Target, a PCI domain-containing protein from Trebouxiophyceae: MADLGPATAGFAQLQAAFSKGDLAACKQLLSRLKLELTKLPALPPVYEPSPNAQQQLTLARQVLELAVFLSIKQGDEVAFERNFAQLRVYYGDARPLLPPSDQEATLTALNLLRLLVQNRIAEFHTELEVVPPAVQAAGEVAQVVELEQWLMEGAYNKVLDARARAASDYYKHFLDQLSSTVREEVASCSERAYNSLSVADAAAMMMLGSEAEVVEFAAEHGWEVSNGRITFKPAADKDAAAAAAALPSLDIINHCLNYAREVERIV

Starting nanobody (VHH), numbered sequentially along the chain: QVQLVESGGGLVQPGRSLRLSCAASGYTISSYVVAWYRQAPGKQRELVASINSGGSTYYADSVKGRFTISRDNGKNTVYLQMNSLKPEDTAVYYCNVGILGYWGQGTQVTVSS

In silico complex, binder last:
């Protein structure tokens, strides 16, 4: 029977520091706590039987769950991937030994969303295949699956709308990154599809909330803004830029064409 | 401002039915996954049912065959029809719009004689 006293106390301290937003304290406390966890024999891969084996596993899962949330607040992708890889064992092989986690759906959705942001689509589907049906049905995970479908179909307006309306800071973290990528693809499609657009139409297509944002975005792309209209680069300049840069993949081109059709709402 | 308002809860006898409504205001929910969760006193919140934008549904085993989730996008509303209610169904019921992170205030359902 393992002594959980030190690890339990360490987790309580970590939770308190996390609630206060003290990320430096969280980092130190987590490091010490992970060392305490190495003393617990019931944890994967050992799984040593004992009267408190379930409590050991539950505490370790809780620590790893908090570590993943901390990684998001720190903006530390390496820590996210490392901690989630360890956590995955508790959602898979160790699952029969544990009660359900109230954080599993959220953390699964965040990991899947992270993979979308990183354009790791093959891994997205591989990870999804091992997620239990009940977790896949959770609203958070199910919505990330629909988000992936929107990306593949080129329905970028729905992706940008999800970012604009998300309330959770954890989802906003990843959706902001995804929205920037999507907005750049919409910009490329607009340059190819139009000679000019009104500022209002451009704002709607790119989900920009103010004229100042549209003007800044246009300036970043070398577009001219006058008389309430955006004029995209001349065709000759576009051809020269394309010749100097690698051609986009067929998948990117298909996404741009799908989005143009979706925005027009005509066949 | 985005709001979800649950209604239709109450006290009912075992074997009776209730219909819960989740009405959204401040945005259109037709493109989003909507789910019903419940939380009994002293227990963790659990998923009851969900419906995606295409109308595909999921039900927890404990309610399958008794509960039906549906959506009326014209009214910007999602429903949970709860038939053959049992004392075990007693809980506060919440609706949730997935990745957006919105929750309603909850509506109490009590099943007792």
């Amino acid at each position: 029977m393992a002594d959980l006293g030190p690890a339990t106390a360490g987790f309580a301290q970590l939770q308190a520091a996390f609630s206060k937003g003290d990320l430096a304290a969280c980092k130190q406390l987590l490091s010490r706590l992970k060392l305490e966890l190495t003393k617990l024999p019931a944890l994967p891969p050992v799984y040593e039987p004992s009267p408190n084996a379930q409590q050991q596993l539950t505490l370790a899962r809780q620590v790893l769950e908090l570590a993943v949330f901390l990684s998001i607040k720190q903006g530390d992708e390496v820590a996210f991937e490392r901690n989630f890889a360890q956590l995955r064992v508790y959602y898979g092989d160790a699952r029969p030994l544990l009660p359900p986690s109230d954080q599993e759906a959220t953390l699964t959705a965040l990991n899947l969303l992270r993979l979308l942001v990183q354009n790791r689509i093959a891994e997205f589907h591989t990870e999804l295949e091992v997620v239990p049906p009940a977790v896949q049905a959770a609203g958070e995970v199910a919505q990330v699956v629909e988000l992936e479908q929107w990306l593949m179909e080129g329905a970028y307006n729905k992706v940008l709308d999800a970012r604009a309306r998300a309330a959770s800071d954890y989802y906003k973290h990843f959706l902001d990154q995804l929205s920037s990528t999507v907005r750049e693809e919409v910009a490329s499609c607009s340059e190819r599809a139009y000679n000019s657009l009104s500022v209002a139409d451009a704002a709607a297509m790119m989900m920009l909330g103010s004229e100042a944002e549209v003007v800044e975005f246009a300036a970043e792309h070398g577009w001219e803004v006058s008389n309430g209209r955006i004029t995209f680069k001349p065709a000759a300049d576009k051809d020269a830029a394309a010749a100097a840069a690698a051609l986009p993949s067929l998948d990117i081109i298909n996404h741009c064409l799908n989005y143009a059709r979706e925005v027009e709402r005509i066949v | 401002q985005v709001q979800l308002v649950e209604s239709g809860g109450g006290l009912v006898q075992p074997g009776r039915s209730l219909r819960l409504s989740c009405a959204a205001s401040g945005y259109t929910i037709s493109s989003y996954v909507v789910a019903w969760y419940r939380q009994a006193p002293g227990k963790q919140r659990e998923l009851v049912a969900s419906i995606n934008s295409g109308g595909s549904t999921y039900y927890a085993d404990s309610v399958k065959g008794r509960f039906t989730i549906s959506r009326d996008n014209g009214k910007n509303t999602v429903y949970l029809q709860m038939n053959s209610l049992k004392p075990e169904d007693t809980a506060v019921y919440y609706c949730n719009v997935g990745i957006l992170g919105y929750w309603g205030q909850g509506t109490q359902v009590t099943v007792s004689s």

The site was largely helical. Binder Y32, V33 and I99 surrounded target Q143, with I99 also reaching target Y171 and L175. On one side, CDR2 made hydrogen bonds to target A137 and E146; on the other, CDR3 met target R165 and the loop residue A167. All structures and changes in binding described here were computed, and none was confirmed by measurement. Each design was made from, and compared with, the best one up to that point, called the parent sequence.

## Design 1: Y32L/Y102H

Binder Y32 lay against target Q143, W150 and A162 and hydrogen-bonded to D161, while binder Y102 bonded to the backbone of target R165 and touched A167. The prediction for Y32L/Y102H was essentially unaltered binding, and the parent sequence was kept. Both new side chains only grazed the target, but the backbone of binder S31 gained a hydrogen bond to target Q143, which may have offset the losses.

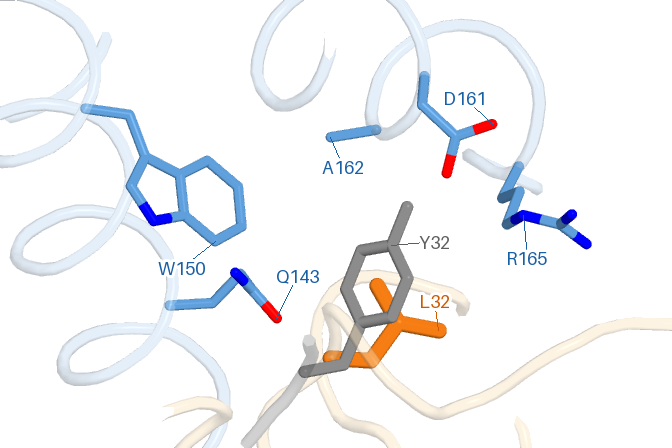
Y32L near target Q143, W150 and D161, with the old side chain gray, the new one orange and target residues blue. Each close-up shows one of several predicted models, with close polar atoms joined by dashes; the text goes by what most predictions agree on, which may be fewer bonds.

## Design 2: G54Y/L100N

Binder G54 scarcely reached target E146; binder L100 rested on target R165 and shared a backbone hydrogen bond with A167. G54Y/L100N was expected to improve binding and became the parent sequence. The tyrosine covered target E146 and hydrogen-bonded to E153, while the asparagine preserved the leucine's contacts. The longer reach of CDR2 was a plausible source of the gain, although neither substitution was tested alone.

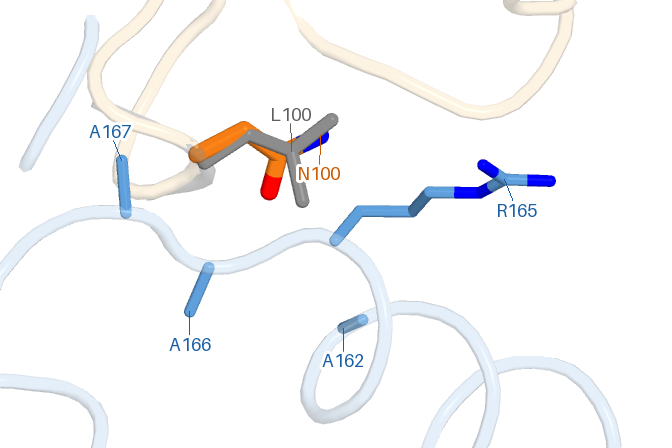
L100N beside target R165, A166 and A167.

## Design 3: S50Y/N52F

Binder S50 hydrogen-bonded to the backbone of target A137, and binder N52 lay against target E146. The S50Y/N52F variant was computed to be strongly detrimental and was discarded. No reliable binding geometry emerged. Two aromatic rings may have been too bulky where CDR2 closely approached the target.

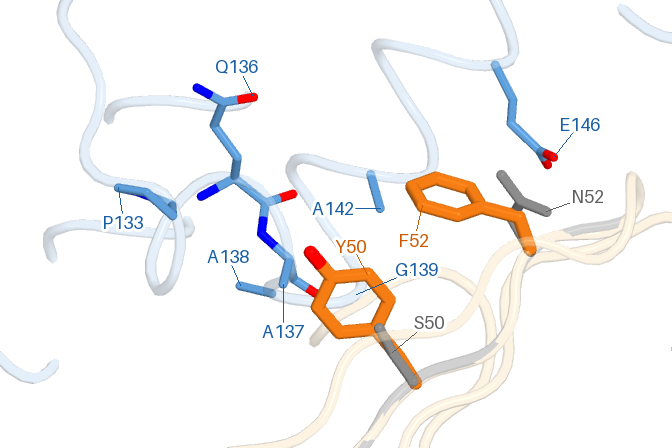
S50Y/N52F laid onto the parent pose, near target A137, A142 and E146.

## Design 4: Y27F/S50R/N52Y/Y102W

Binder Y27 and Y102 both engaged target R165, while binder S50 and N52 met target A137 and E146. Modelling of Y27F/S50R/N52Y/Y102W indicated severely impaired binding, so the parent sequence stood. The nanobody could not be placed with confidence. Crowding at binder positions 50 and 52 was again a possible cause.

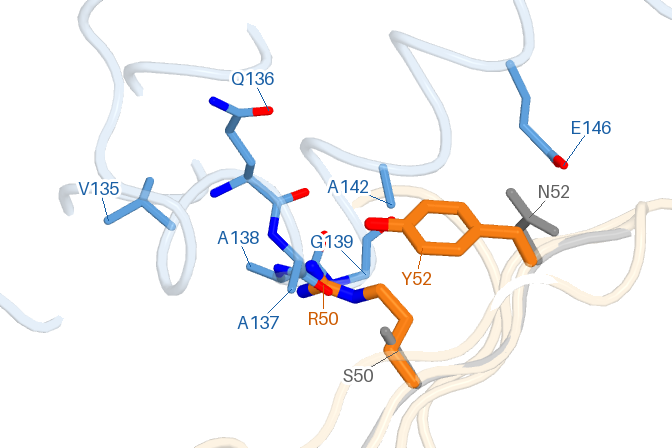
N52Y and S50R superimposed on the parent pose, with target A137, G139 and E146.

## Design 5: Y32W/A35M

Binder Y32 contacted target Q143, W150 and D161, and binder A35 just brushed target G139. Y32W/A35M was predicted to weaken binding greatly and was not retained. There was no dependable pose to inspect, but both substitutions added volume, and a methionine facing the helix at target G139 may have held the surfaces apart.

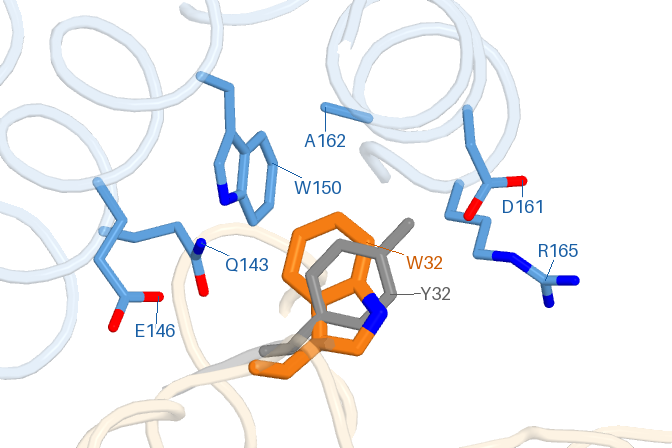
Y32W among target Q143, W150 and D161.

## Design 6: S53H/N100Q

Binder S53 hydrogen-bonded to target E146 through both backbone and side chain; binder N100 met target R165 and A167. The computed verdict on S53H/N100Q was strongly unfavorable, and the parent sequence remained. The pose was uncertain. A serine's hydroxyl and backbone amide can grip a carboxylate together, an arrangement that histidine probably could not reproduce.

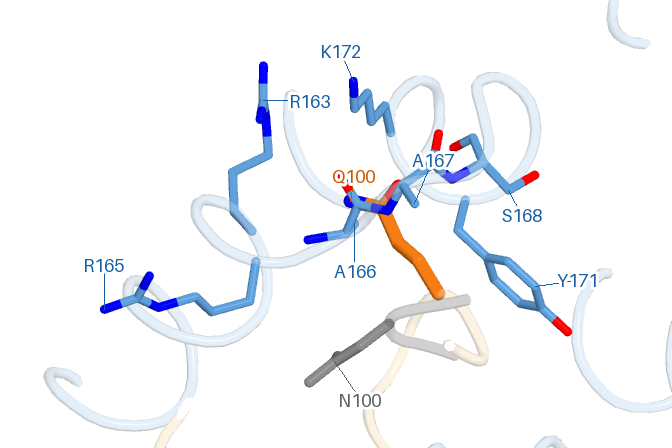
N100Q laid onto the parent pose, near target R165, A167 and Y171.

## Design 7: V33L/S50P/I99L/Y102H

Binder V33 sat on target A142, Q143 and E146, and binder I99 on target E140, Q143 and Y171. Binder S50 and Y102 bonded to the target backbone at A137 and R165. The prediction for V33L/S50P/I99L/Y102H was much poorer binding, and it was dropped. The nanobody moved elsewhere: its L33 and P50 lay near target T8 and A12, and its L99 against target L66, F69 and Q103. Proline cannot donate serine's hydrogen bond, which may have helped dislodge the original pose.

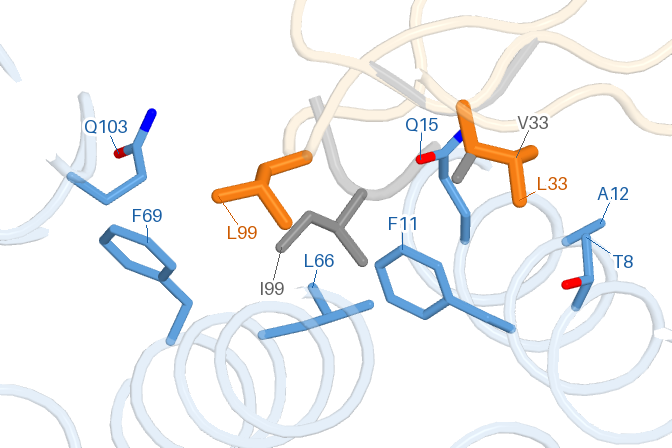
I99L and V33L, with the parent binder laid onto the new pose, near target F11, Q15, L66 and F69.

## Design 8: Y27E/I99H

Binder Y27 leaned on target R165, and binder I99 on target E140, Q143 and Y171. Y27E/I99H was expected to weaken binding sharply and was set aside. No convincing complex was obtained. A polar imidazole may have suited the surroundings of target Y171 poorly, though the glutamate could also have been responsible.

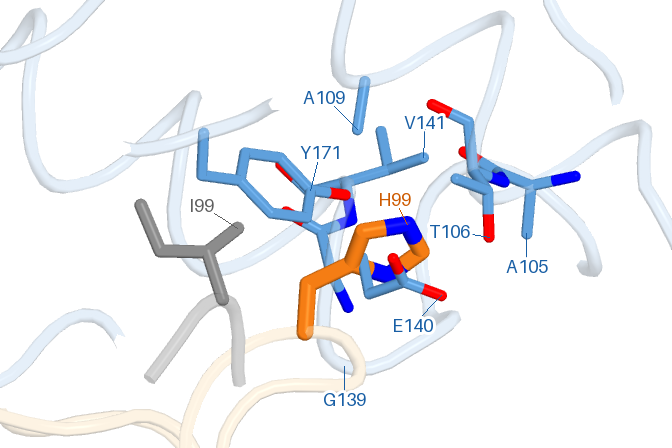
I99H superimposed on the parent pose, near target E140, V141 and Y171.

## Design 9: V33H/A35N/N52H/Y102M

Binder V33, A35 and N52 faced the target helix from G139 to E146, while binder Y102 bonded to the backbone of target R165. The V33H/A35N/N52H/Y102M variant was computed to be highly detrimental and went no further. Its placement was unresolved; larger polar side chains may have prevented a close approach to that helix.

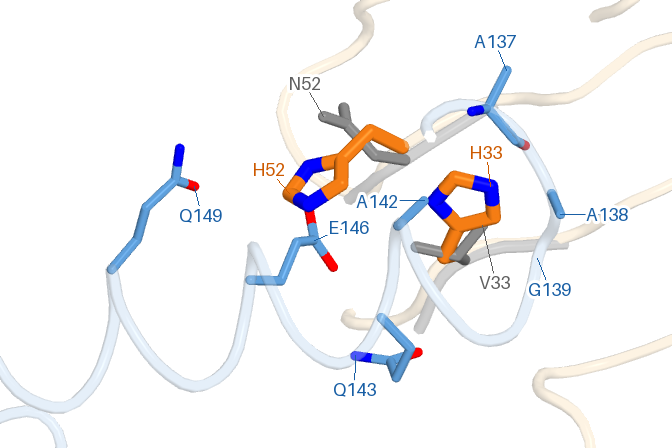
V33H and N52H laid onto the parent pose, beside target A142, Q143 and E146.

## Design 10: Y27R/S50V/Y54W/N100Q

Binder Y27 and N100 both touched target R165, and binder S50 and Y54 hydrogen-bonded to target A137 and E153, respectively. Modelling of Y27R/S50V/Y54W/N100Q gave greatly impaired binding, leaving the parent sequence in place. Without a trustworthy pose, the causes were conjectural: hydrogen-bonding hydroxyls had been removed, and a positive charge introduced near target R165.

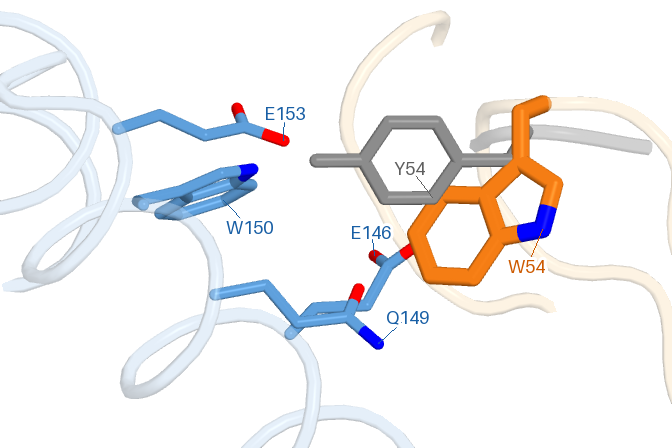
Y54W superimposed on the parent pose, with target E146, W150 and E153.

## Design 11: Y32S/I99F

Binder Y32 contacted target Q143, W150 and D161, and binder I99 touched target E140, Q143 and Y171. Y32S/I99F was predicted to strengthen binding and became the parent sequence. The phenylalanine settled among target Q143, V144, A166, Y171 and L175. The serine made only glancing contacts, and binder N52 and Y102 loosened their hold on target E146 and R165. Fuller occupation of a mostly nonpolar patch probably outweighed these losses.

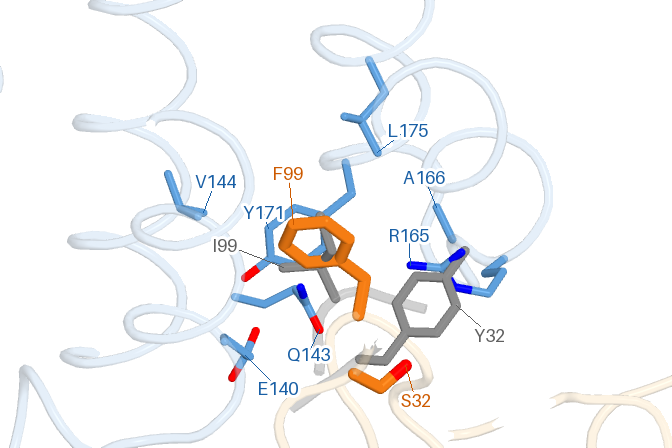
I99F and Y32S with target Q143, V144, Y171 and L175.

## Design 12: Y54G/F99I

Binder Y54 engaged target E146 and E153, and binder F99 occupied the patch around target Y171. The computed verdict on Y54G/F99I, which restored two starting residues, was unfavorable, and the parent sequence was kept. Glycine lost the bond to target E153, and isoleucine did not reach target V144, A166 or L175. Either loss could have mattered; contacts gained by binder N52 and N100 apparently did not compensate.

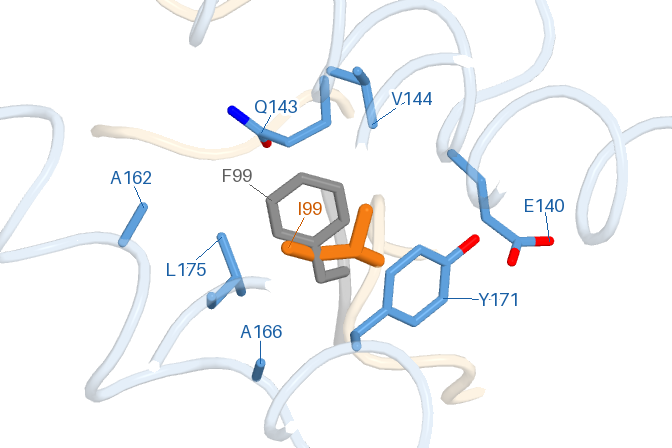
F99I among target E140, Q143, Y171 and L175.

## Design 13: N52A/N100L

In the parent sequence, binder N52 only skimmed target E146, and binder N100 had no persistent contact. The prediction for N52A/N100L was far weaker binding, and it was rejected. No pose was well defined, and the sparse contacts of the old residues did not explain so large an effect.

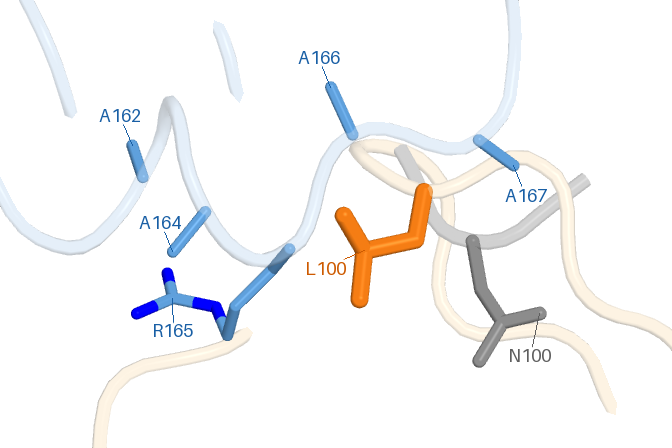
N100L laid onto the parent pose, near target R165, A166 and A167.

## Design 14: S31Q/S50Y/N52Y/F99W

Binder S31 touched target W150, binder S50 and N52 faced target A137 and E146, and binder F99 lay against target Y171 and its neighbors. S31Q/S50Y/N52Y/F99W was expected to weaken binding severely and was not adopted. The complex could not be modelled reliably. Every substitution enlarged a side chain, suggesting crowding without locating it.

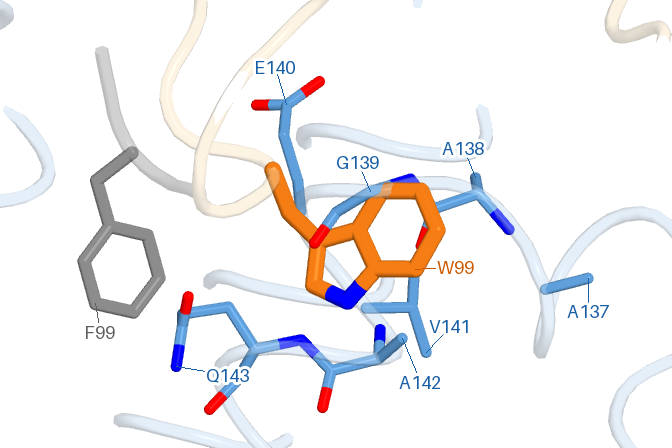
F99W superimposed on the parent pose, beside target G139, E140 and Q143.

## Design 15: Y27P/S32Y/Y54G/N100L

Binder Y27 lay against target R165 and hydrogen-bonded to it, binder Y54 engaged target E146 and E153, and binder S32 and N100 made little contact. The Y27P/S32Y/Y54G/N100L variant was computed to be beneficial and became the parent sequence.

The restored binder Y32 met target Q143 and A162 and bonded to D161, while binder L100 rested on target R165. The proline hardly touched that arginine, but the neighboring binder T28 gained a backbone hydrogen bond to it, perhaps because proline reshaped CDR1. Binder N52 also returned to target E146. Together these gains seemed to outweigh the lost bond to target E153.

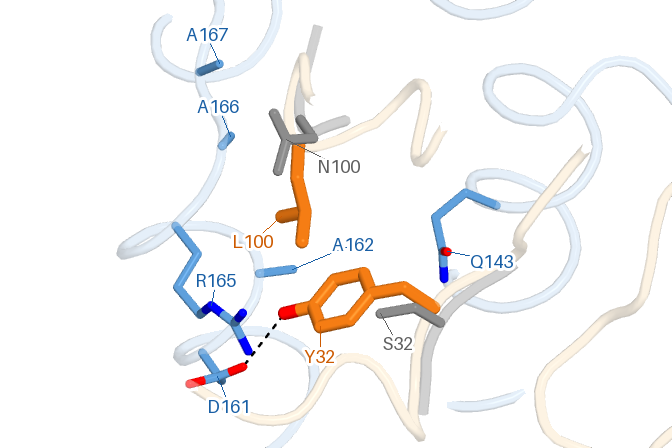
S32Y and N100L with target Q143, D161, A162 and R165.

## Design 16: T28M/Y32N/S53L/F99V

Binder T28, Y32 and S53 hydrogen-bonded to target R165, D161 and E146, respectively, and binder F99 contacted target Q143, A162, Y171 and L175. Modelling of T28M/Y32N/S53L/F99V indicated much weaker binding, and the parent sequence stood. No credible pose was found. Loss of the serine hydroxyl and both aromatic rings probably undermined several parts of the interface at once.

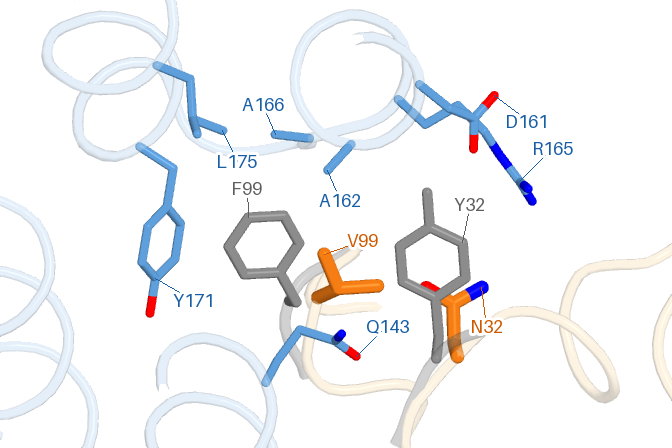
F99V and Y32N laid onto the parent pose, near target Q143, D161 and Y171.

## Design 17: F99V/Y102L

Binder F99 filled the space by target A162, Y171 and L175, whereas binder Y102 only grazed target R165. F99V/Y102L was predicted to weaken binding greatly and was not kept. The pose was again uncertain. Valine was probably too short to replace the ring, although a contribution from Y102L could not be excluded.

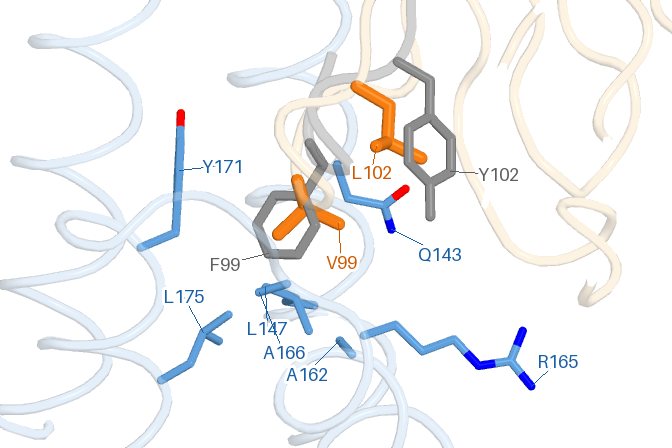
F99V/Y102L near target Q143, R165, Y171 and L175.

## The resulting interface

The best sequence overall was that of design 15: QVQLVESGGGLVQPGRSLRLSCAASGPTISSYVVAWYRQAPGKQRELVASINSGGSTYYADSVKGRFTISRDNGKNTVYLQMNSLKPEDTAVYYCNVGFLGYWGQGTQVTVSS

After the reversions, it differed from the starting nanobody only by Y27P/I99F, yet it was predicted to bind far better, with a confidently modelled interface. Neither substitution was examined alone.

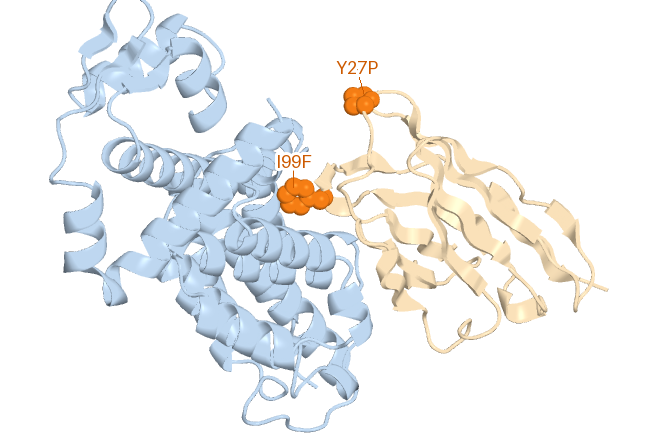
The whole final complex, with the target pale blue, the binder pale orange and the Y27P/I99F side chains as orange spheres.

The predictions favored phenylalanine at binder position 99, set against target Q143, A162, Y171 and L175. Around it, the best design placed a compact V33 on the helix bearing target Q143, Y32 within hydrogen-bonding reach of target D161, and L100 and the T28 backbone against target R165. Binder positions 27, 32, 54 and 100 allowed some choice, since each held different residues among the improved designs.

In CDR2, the predictions favored small polar side chains: serine at 50 for the backbone of target A137, and asparagine at 52 and serine at 53 for target E146. Every design that replaced any of these was predicted to bind far worse, as was every design that enlarged binder V33 or A35 or put valine, leucine, histidine or tryptophan at binder position 99. Those substitutions always came with others, so individual blame was uncertain. Taken together, the predictions favored filling the nonpolar patch with a phenyl ring, keeping the short CDR2 hydrogen bonds, and avoiding added bulk at binder positions 33, 35, 50, 52 and 53.